Biochemist: The target is the SCP2 sterol-binding domain-containing protein from a Myxococcales bacterium: MPDASTSFTRDIPERIAKNPARASLIGATFVFRITGEGGGTWTVALKDNAGVVPGEAEDADCTLTMTHDAWREISDHPGRAMHHFTSGVVQVTGNAMLAIKLPAIIG

The starting nanobody, numbered sequentially along its chain, is: QVQLVESGGGLVRTGGSLRLSCAASGSIDEILLAKWYRQAPGLQREWIATIYPGDEVDYASSVEGRFTGSRENEETVYLYLNNLEPEDTAVYYCEVTDLKTDESYWGQGTQVTVSS

The predicted pose of the binder on its target:
């Protein structure tokens, strides 16, 4: 099961590279705050020149906060993303409608 | 202009199955959300399923366990109707939301008739 570092440094960049047109359709920047051991903070840009960088962008459109255990659970069962948003397992700030779009590229 | 085409309706006996489809090809780049509704004569339109990105689907309790929604591709979704009963007779409608624009569009509906 991939940890957060592997997810954000390898897996998500690879998924973006496979479908950059879809990233551009989303047209937004996301911050992921993965708390707990092995976590970290990454910025995922889903727009022209899409990519992932460590750290938190100041002007992100949407910020998602969850524990590392929650990240692993979501990664193992990507078809359950909406359950995690509605249950409070994933805390979403900013434009929450954008969070609904994430499974189209990283799920 | 955006055009949605529902299809797959028809006449089927009690206990039968149908596959409905909703196609937005040439109209949008990719479906963000697809919602299925139905409306029987004289009744209000009823929400029955929402298909989210990543193939997660929520169902109304009236159809859960019998109906299955799925995404075929970026422009097409299905609704599988199983174990149909006469009470499922209705016009079935699809509403889709465009991933890029967040705009929503409706189809014209497809008739499902379940006979005894």
């Amino acid at each position: 099961m991939p940890d957060a570092s592997t997810s954000f440094t390898r897996d998500i960049p690879e998924r973006i590279a496979k479908n950059p047109a879809r990233a551009s359709l989303i047209g937004a920047t996301f911050v992921f705050r993965i708390t707990g051991e092995g976590g970290g903070t990454w910025t995922v840009a889903l727009k022209d020149n899409a990519g992932v960088v460590p750290g938190e962008a100041e002007d992100a459109d949407c910020t998602l906060t969850m524990t590392h255990d929650a990240w692993r659970e979501i990664s193992d069962h990507p078809g359950r993303a909406m359950h995690h948003f509605t249950s409070g397992v994933v805390q979403v700030t900013g434009n929450a409608m954008l969070a609904i779009k994430l499974p189209a590229i990283i799920g | 202009q955006v055009q949605l085409v529902e299809s797959g309706g028809g006449l089927v006996r009690t206990g039968g199955s149908l596959r409905l489809s909703c196609a937005a090809s040439g109209s949008i780049d990719e479906i963000l959300l697809a919602k299925w509704y139905r409306q029987a004569p004289g009744l209000q339109r009823e929400w029955i399923a929402t298909i989210y990105p990543g193939d997660e689907v929520d169902y109304a309790s009236s159809v859960e366990g019998r109906f299955t929604g799925s995404r075929e591709n970026e422009e097409t979704v299905y609704l599988y109707l199983n174990n149909l009963e006469p009470e499922d007779t209705a016009v079935y409608y699809c509403e889709v939301t465009d991933l890029k624009t967040d705009e929503s569009y409706w189809g014209q509906g497809t008739q499902v008739t379940v006979s005894s």

Structural biologist: All structures and binding changes here are computed predictions rather than measurements.

Biochemist: In what direction, if any, would Y52D with D102N move binding?

Structural biologist: Sharply downward, by prediction. In CDR2, Y52 rests against target M82, whereas aspartate only grazes target G79. In CDR3, N102 lacks the charge for D102's salt bridge to target K101. Binder E56 also loses backbone hydrogen bonds to the target. Either mutation could be responsible.

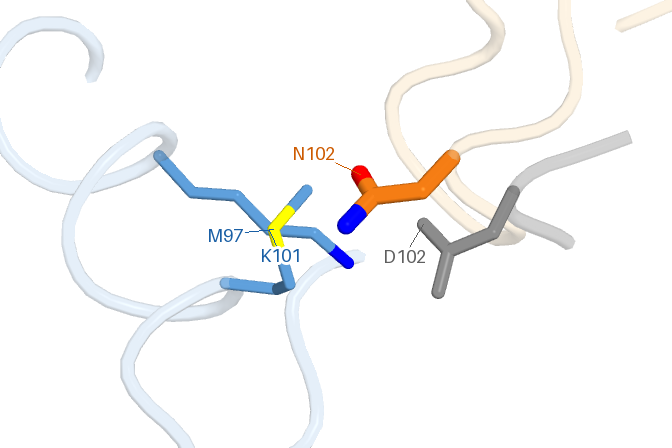
D102N beside target M97 and K101, with the old side chain gray, the new one orange and target residues blue. Throughout, dashed lines are the polar contacts of just the one model drawn; some don't hold up in repeat predictions, and the text doesn't count them.

Biochemist: Does L33I with K100I leave binding intact?

Structural biologist: No, predicted binding is badly impaired. In the baseline, CDR1's L33 brushes target I100, and CDR3's K100 lies against target L25. The variant has no reliable placement on the target, so contacts cannot explain the loss.

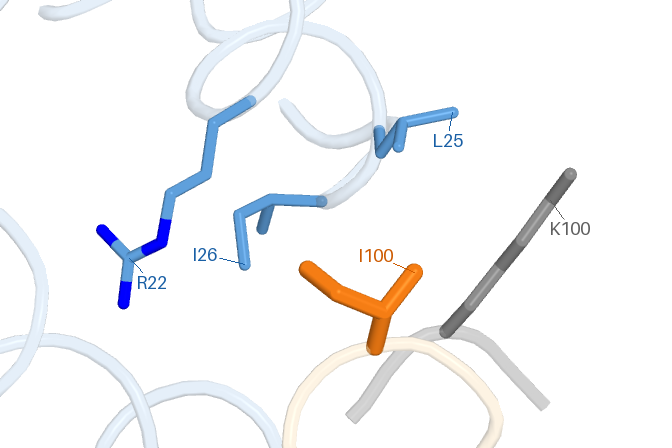
Binder K100I near target R22, L25 and I26.

Biochemist: Would P53W help or hurt the interaction?

Structural biologist: It is predicted to hurt greatly. P53 in CDR2 nestles against target I100, P103 and A104, and with tryptophan no convincing complex emerges. The large indole may not fit this nonpolar patch.

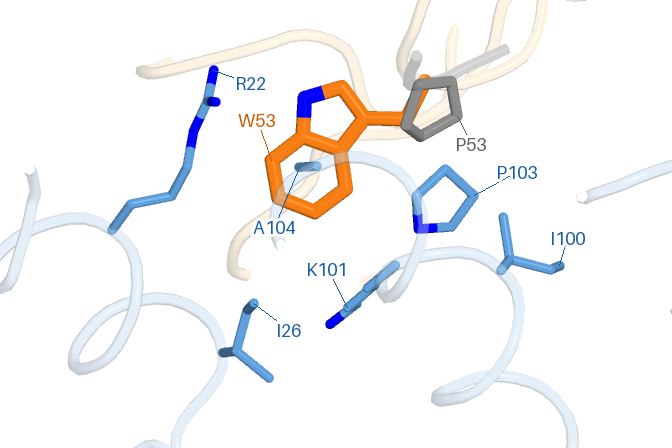
P53W with target I100, P103 and A104.

Biochemist: How does E30D with D102Q compare with the baseline?

Structural biologist: It probably underperforms by far, with no dependable binding mode. E30 in CDR1 forms a salt bridge with target R22, and D102 with target K101. Aspartate shortens the first side chain and glutamine neutralizes the second, so both pairings could suffer.

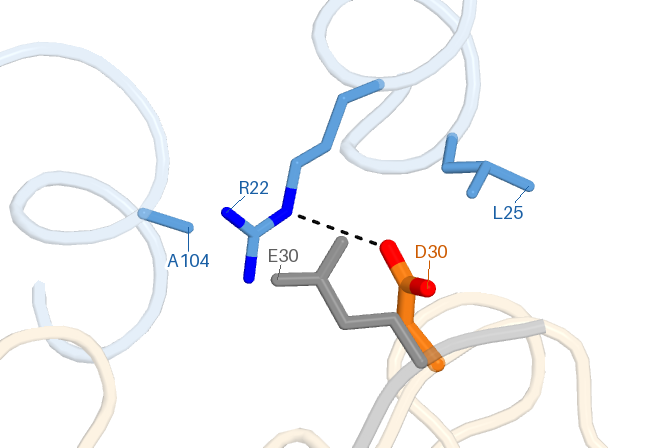
E30D near target R22, L25 and A104.

Biochemist: Does D29I with E56L tend to improve or spoil binding?

Structural biologist: It spoils predicted binding severely. D29 in CDR1 leans on target L25, but isoleucine finds no stable partner. E56 in CDR2 hydrogen-bonds to the target backbone at A81, M82 and H83. Leucine's side chain cannot do that and merely skims the loop, which may contribute.

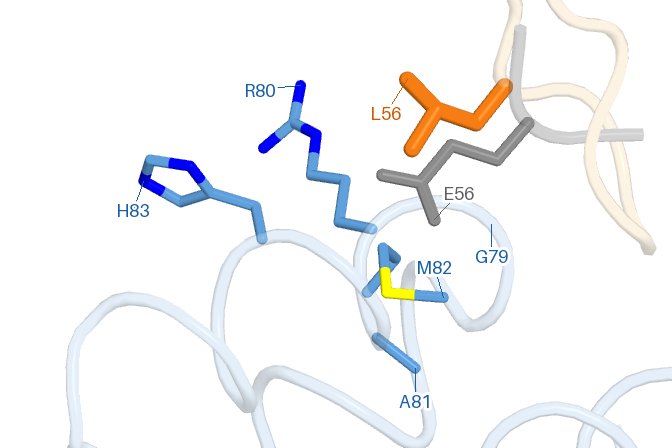
E56L beside the target loop from G79 to H83.

Biochemist: How would you rate P53I with L99I?

Structural biologist: Beneficial, most likely, and both enter the baseline. In CDR3, I99 keeps leucine's contacts with target L25 and K101, including a backbone hydrogen bond to K101, and adds I26. I53 retains only A104 of proline's partners. Fuller nonpolar packing at 99 is a plausible cause, but neither mutation is tested alone.

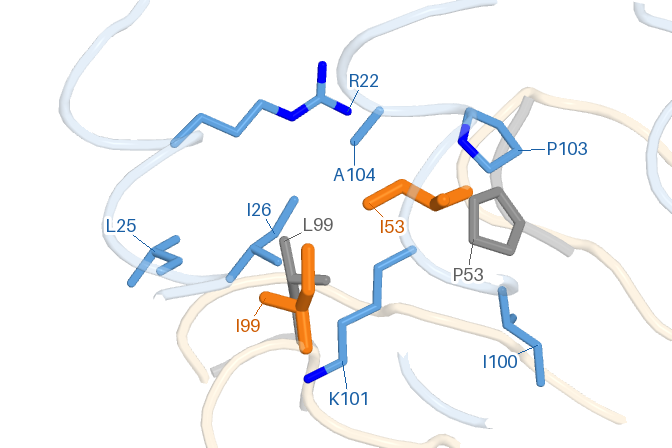
L99I and P53I with target L25, I26, K101 and A104.

Biochemist: Which way would G54N with E56Q move binding?

Structural biologist: It is expected to stay about level, so the baseline stands. In CDR2, asparagine settles against target P103, which glycine hardly reaches. Q56 keeps target G79 but gives up glutamate's backbone hydrogen bonds to A81 and M82. A gain and a loss may be cancelling.

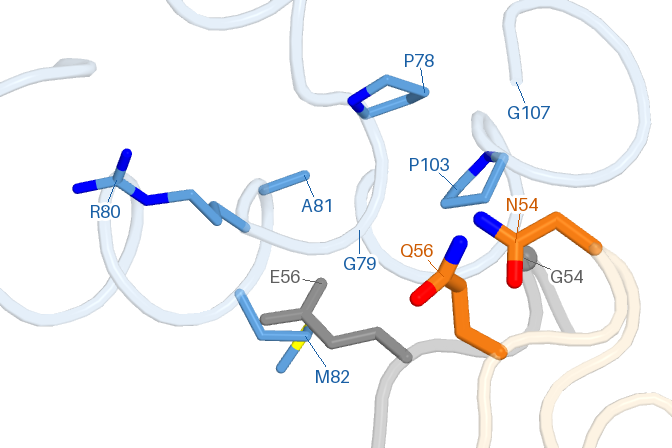
E56Q and G54N with target G79, A81, M82 and P103.

Biochemist: Does binding survive L32Q with D102V?

Structural biologist: No, the prediction is far weaker, with no trustworthy pose. L32 in CDR1 covers target I100 and K101, a job that polar glutamine may do poorly. Valine also removes D102's charge pairing with target K101, and I cannot separate the effects.

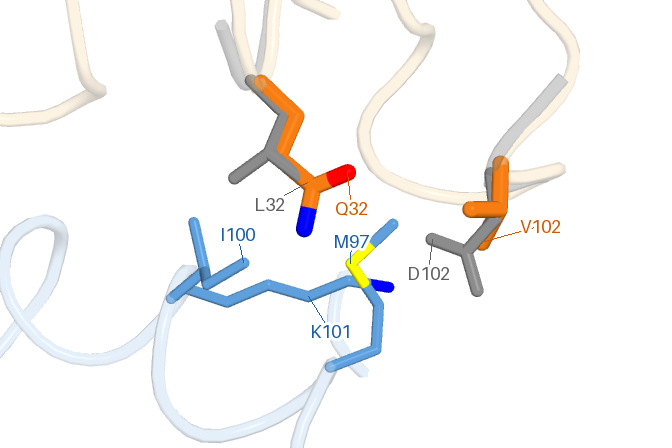
D102V and L32Q, laid onto the earlier design's pose, with target M97, I100 and K101.

Biochemist: Would E56P with I99V help or hurt?

Structural biologist: Hurt, in the model. Proline contacts target P78, G79 and P103 but loses glutamate's hydrogen bonds. The shorter V99 keeps target L25 and the backbone bond to K101, yet lets go of I26. Both losses could matter.

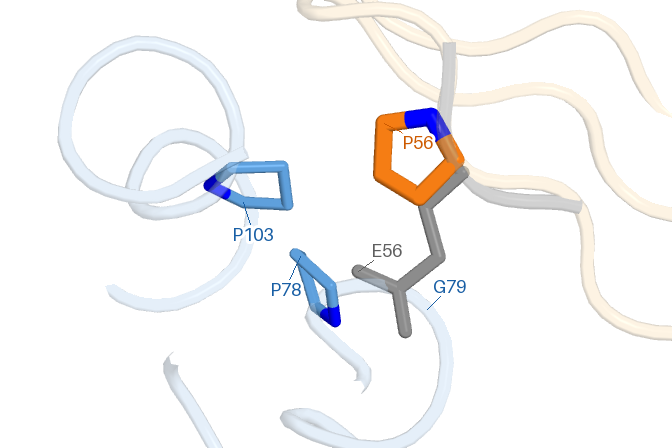
E56P with target P78, G79 and P103, the old binder laid onto the new pose.

Biochemist: How does D29G with Y52G measure up to the baseline?

Structural biologist: It probably falls short. G29 scarcely reaches target L25, and G52 has no lasting contact where tyrosine met target M82. Binder E56 loses its hold on A81 and M82 too. Removing two side chains presumably sacrifices packing and loosens the loops.

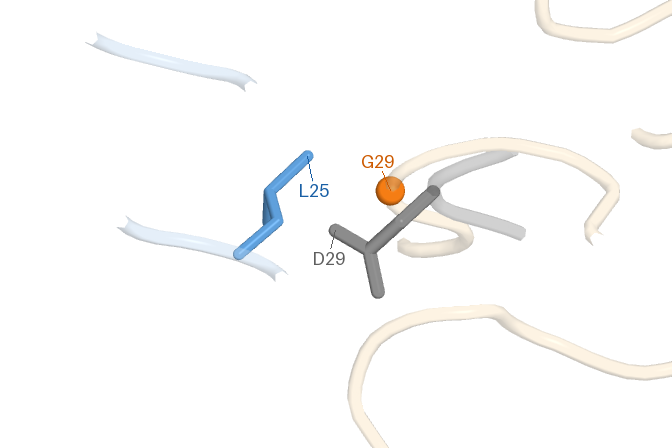
D29G beside target L25.

Biochemist: Does E56N with K100W improve or spoil things?

Structural biologist: It spoils predicted binding badly, leaving no credible complex. Asparagine may be too short for E56's hydrogen bonds to the target loop, or tryptophan too bulky where binder K100 meets target L25. Both are guesses.

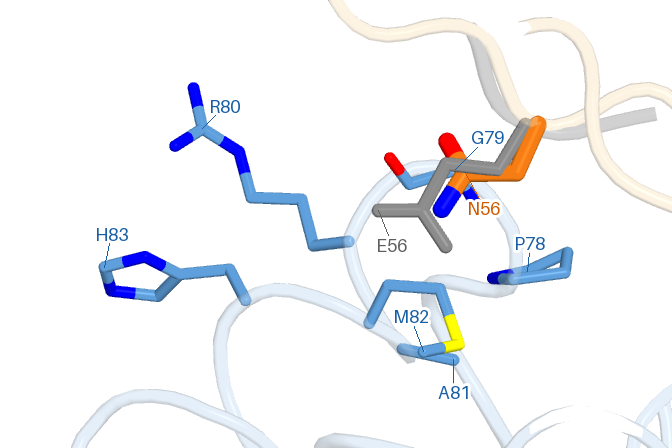
E56N, laid onto the earlier design's pose, with target P78 through H83.

Biochemist: How do you rate G54N by itself?

Structural biologist: Most likely beneficial, and it joins the baseline. Where glycine only brushed target P103, asparagine lies against P103 and the terminal G107. Binder Y52 moves from target M82 to G79 and P103, hydrogen-bonding to G79's backbone. The added side chain seems to fill unused space, and E56Q apparently offset that benefit earlier.

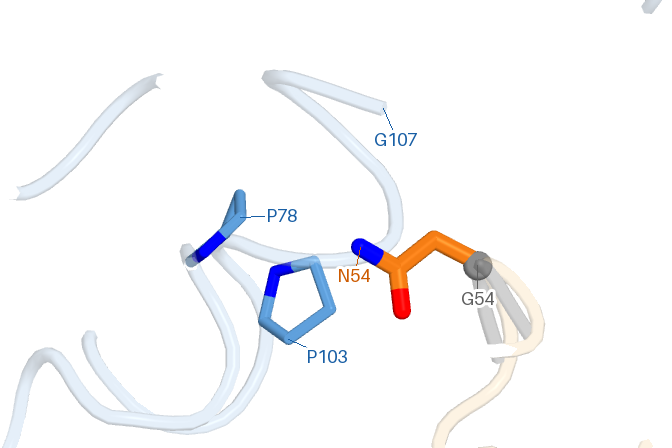
G54N with target P78, P103 and G107, the old binder laid onto the new pose.

Biochemist: In what direction would I53L shift binding?

Structural biologist: Downward, the model says. Both isomers contact target R22, P103 and A104. However, binder Y52 loses its G79 hydrogen bond and P103 contact, while binder residues 56 to 58 gain hydrogen bonds. Branching may influence how CDR2 sits, though the contacts give no clear explanation.

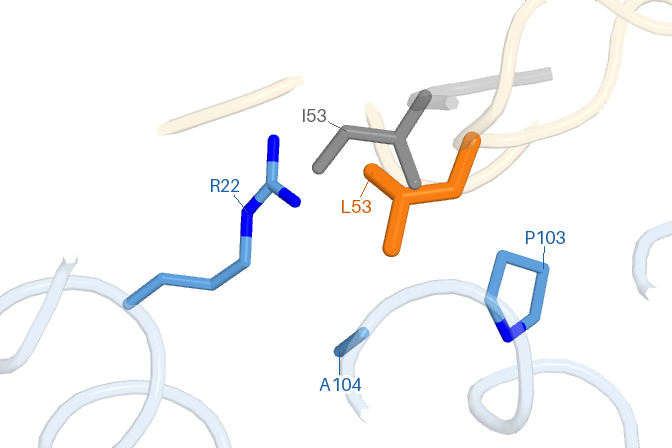
I53L with target R22, P103 and A104.

Biochemist: Does E56Q with D102T leave binding intact?

Structural biologist: Yes, and predicted binding improves, so both are kept. Q56 trades a salt bridge with target R80 and a backbone bond to G79 for hydrogen bonds to H77 and the backbone of D76. T102 packs against target K101 instead of pairing with its charge. Binder N54 and D58 gain hydrogen bonds to target G107 and H77, respectively. This design differs from the earlier G54N and E56Q variant only by D102T, which points to threonine as the useful change in this setting.

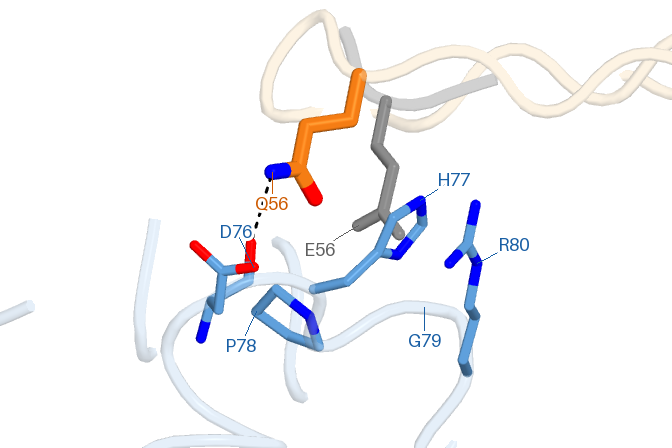
E56Q with target D76, H77, G79 and R80.

Biochemist: Would D29E help or hurt?

Structural biologist: Neither, really, by prediction, so D29 stays. Both acids rest on target L25, and the extra methylene apparently adds nothing useful.

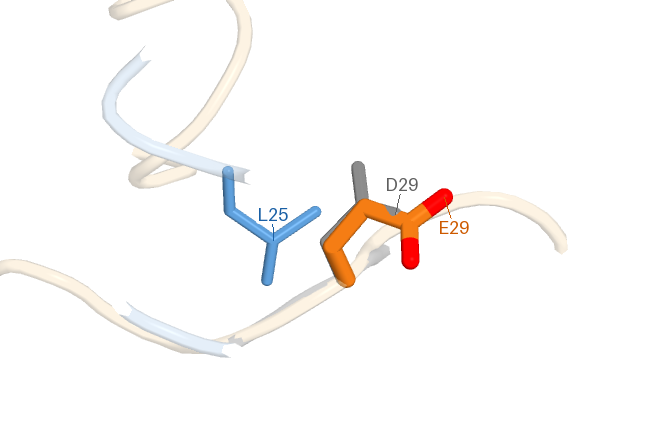
D29E beside target L25.

Biochemist: How does I53Y with K100V fare against the baseline?

Structural biologist: Probably far worse, as it finds no reliable pose. Tyrosine may crowd target R22, P103 and A104, echoing tryptophan at 53. Valine replaces binder K100, which touches target L25 and makes a backbone hydrogen bond to K101, so either mutation could contribute.

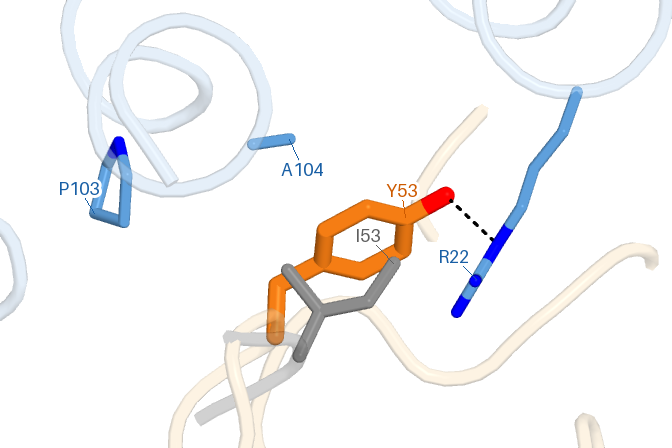
I53Y with target R22, P103 and A104.

Biochemist: Does D29F with T102D tend to improve or spoil binding?

Structural biologist: It is computed to spoil it considerably. F29 still meets target L25, and D102 restores the salt bridge to target K101. But over in CDR2, Y52 loses target H77 and P103, and Q56 loses its D76 bond. Regaining a charge pair does not guarantee a better interface.

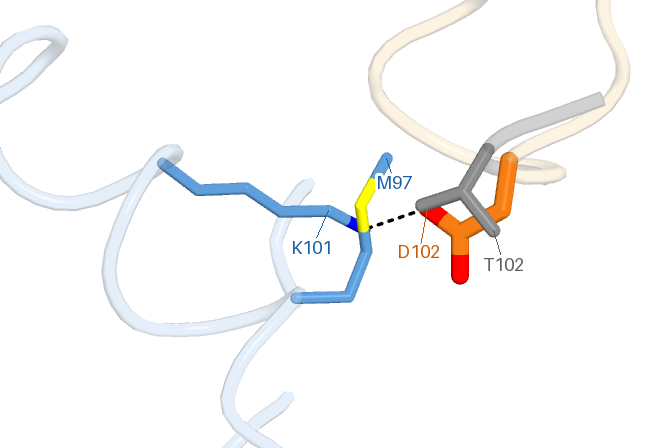
T102D with target M97 and K101, the old binder laid onto the new pose.

Biochemist: What is your rating of N54T with I99Y?

Structural biologist: Very harmful, most likely, with no convincing placement. Threonine may miss N54's hydrogen bond to the backbone of target G107. Tyrosine may be too large where I99 fits against target R22, L25 and I26.

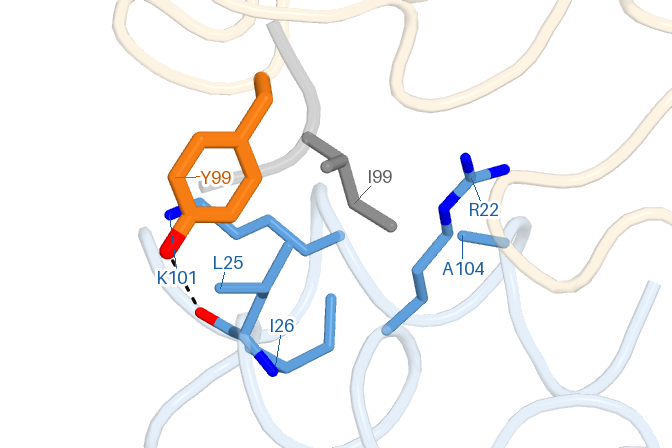
I99Y with target R22, L25, I26 and K101.

Biochemist: Where would N54F with T102D take binding?

Structural biologist: Steeply downward in the prediction, and the pose shifts. F54 leaves target P103 and G107 for R15 and A23, while binder L32 and L33 come off target I100. D102 again pairs with target K101. The ring may not fit asparagine's spot, though it is not tested separately.

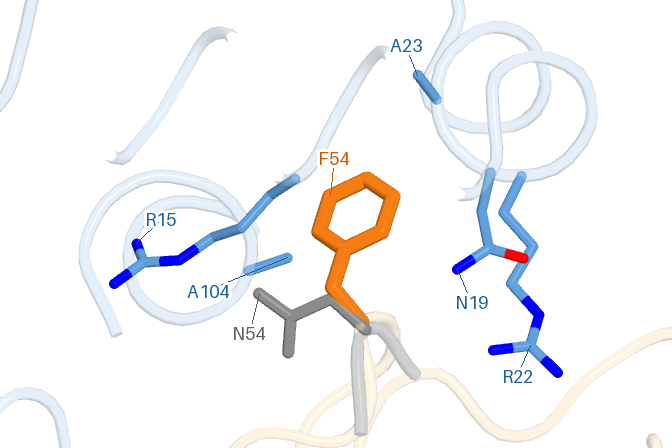
N54F with target R15 and A23, the old binder laid onto the new pose.

Biochemist: Which design is best overall?

Structural biologist: The one carrying P53I, G54N, E56Q, L99I and D102T. It has a confident modelled interface and is predicted to bind far better than the start: QVQLVESGGGLVRTGGSLRLSCAASGSIDEILLAKWYRQAPGLQREWIATIYINDQVDYASSVEGRFTGSRENEETVYLYLNNLEPEDTAVYYCEVTDIKTTESYWGQGTQVTVSS

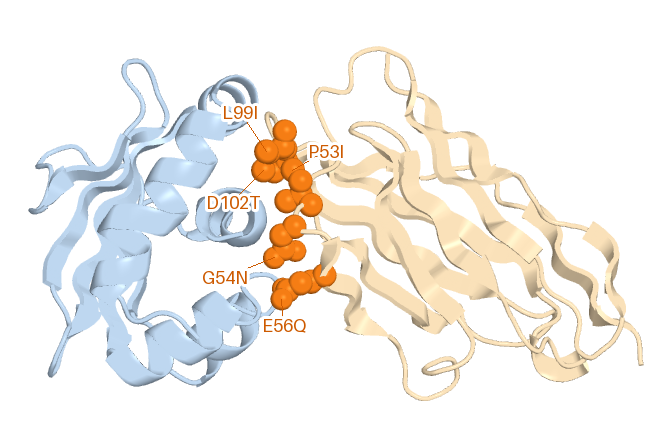
The final complex, target pale blue and binder pale orange, with side chains that differ from the start as orange spheres.

Biochemist: So what does this target want from a binder?

Structural biologist: The predictions favor medium-sized aliphatic side chains on its helices: binder I99 against target R22, L25 and I26, I53 against P103 and A104, and L32 and L33 against I100. Binder residues 99 and 100 make backbone hydrogen bonds to target K101, and threonine at 102 is preferred there over the original aspartate.

Along the target's loops they favor hydrogen-bonding groups: binder N54 at G107, Q56 at D76 and H77, and D58 at H77 and R80, with Y52's ring packed alongside. Q56 appears in an improvement only together with T102. Binder E30 pairs with target R22, and either acid serves at 29.

They disfavor tryptophan or even leucine at binder position 53. Aromatics at 54 or 99, and replacements for Y52 or K100, also accompany predicted losses, though always alongside a second mutation.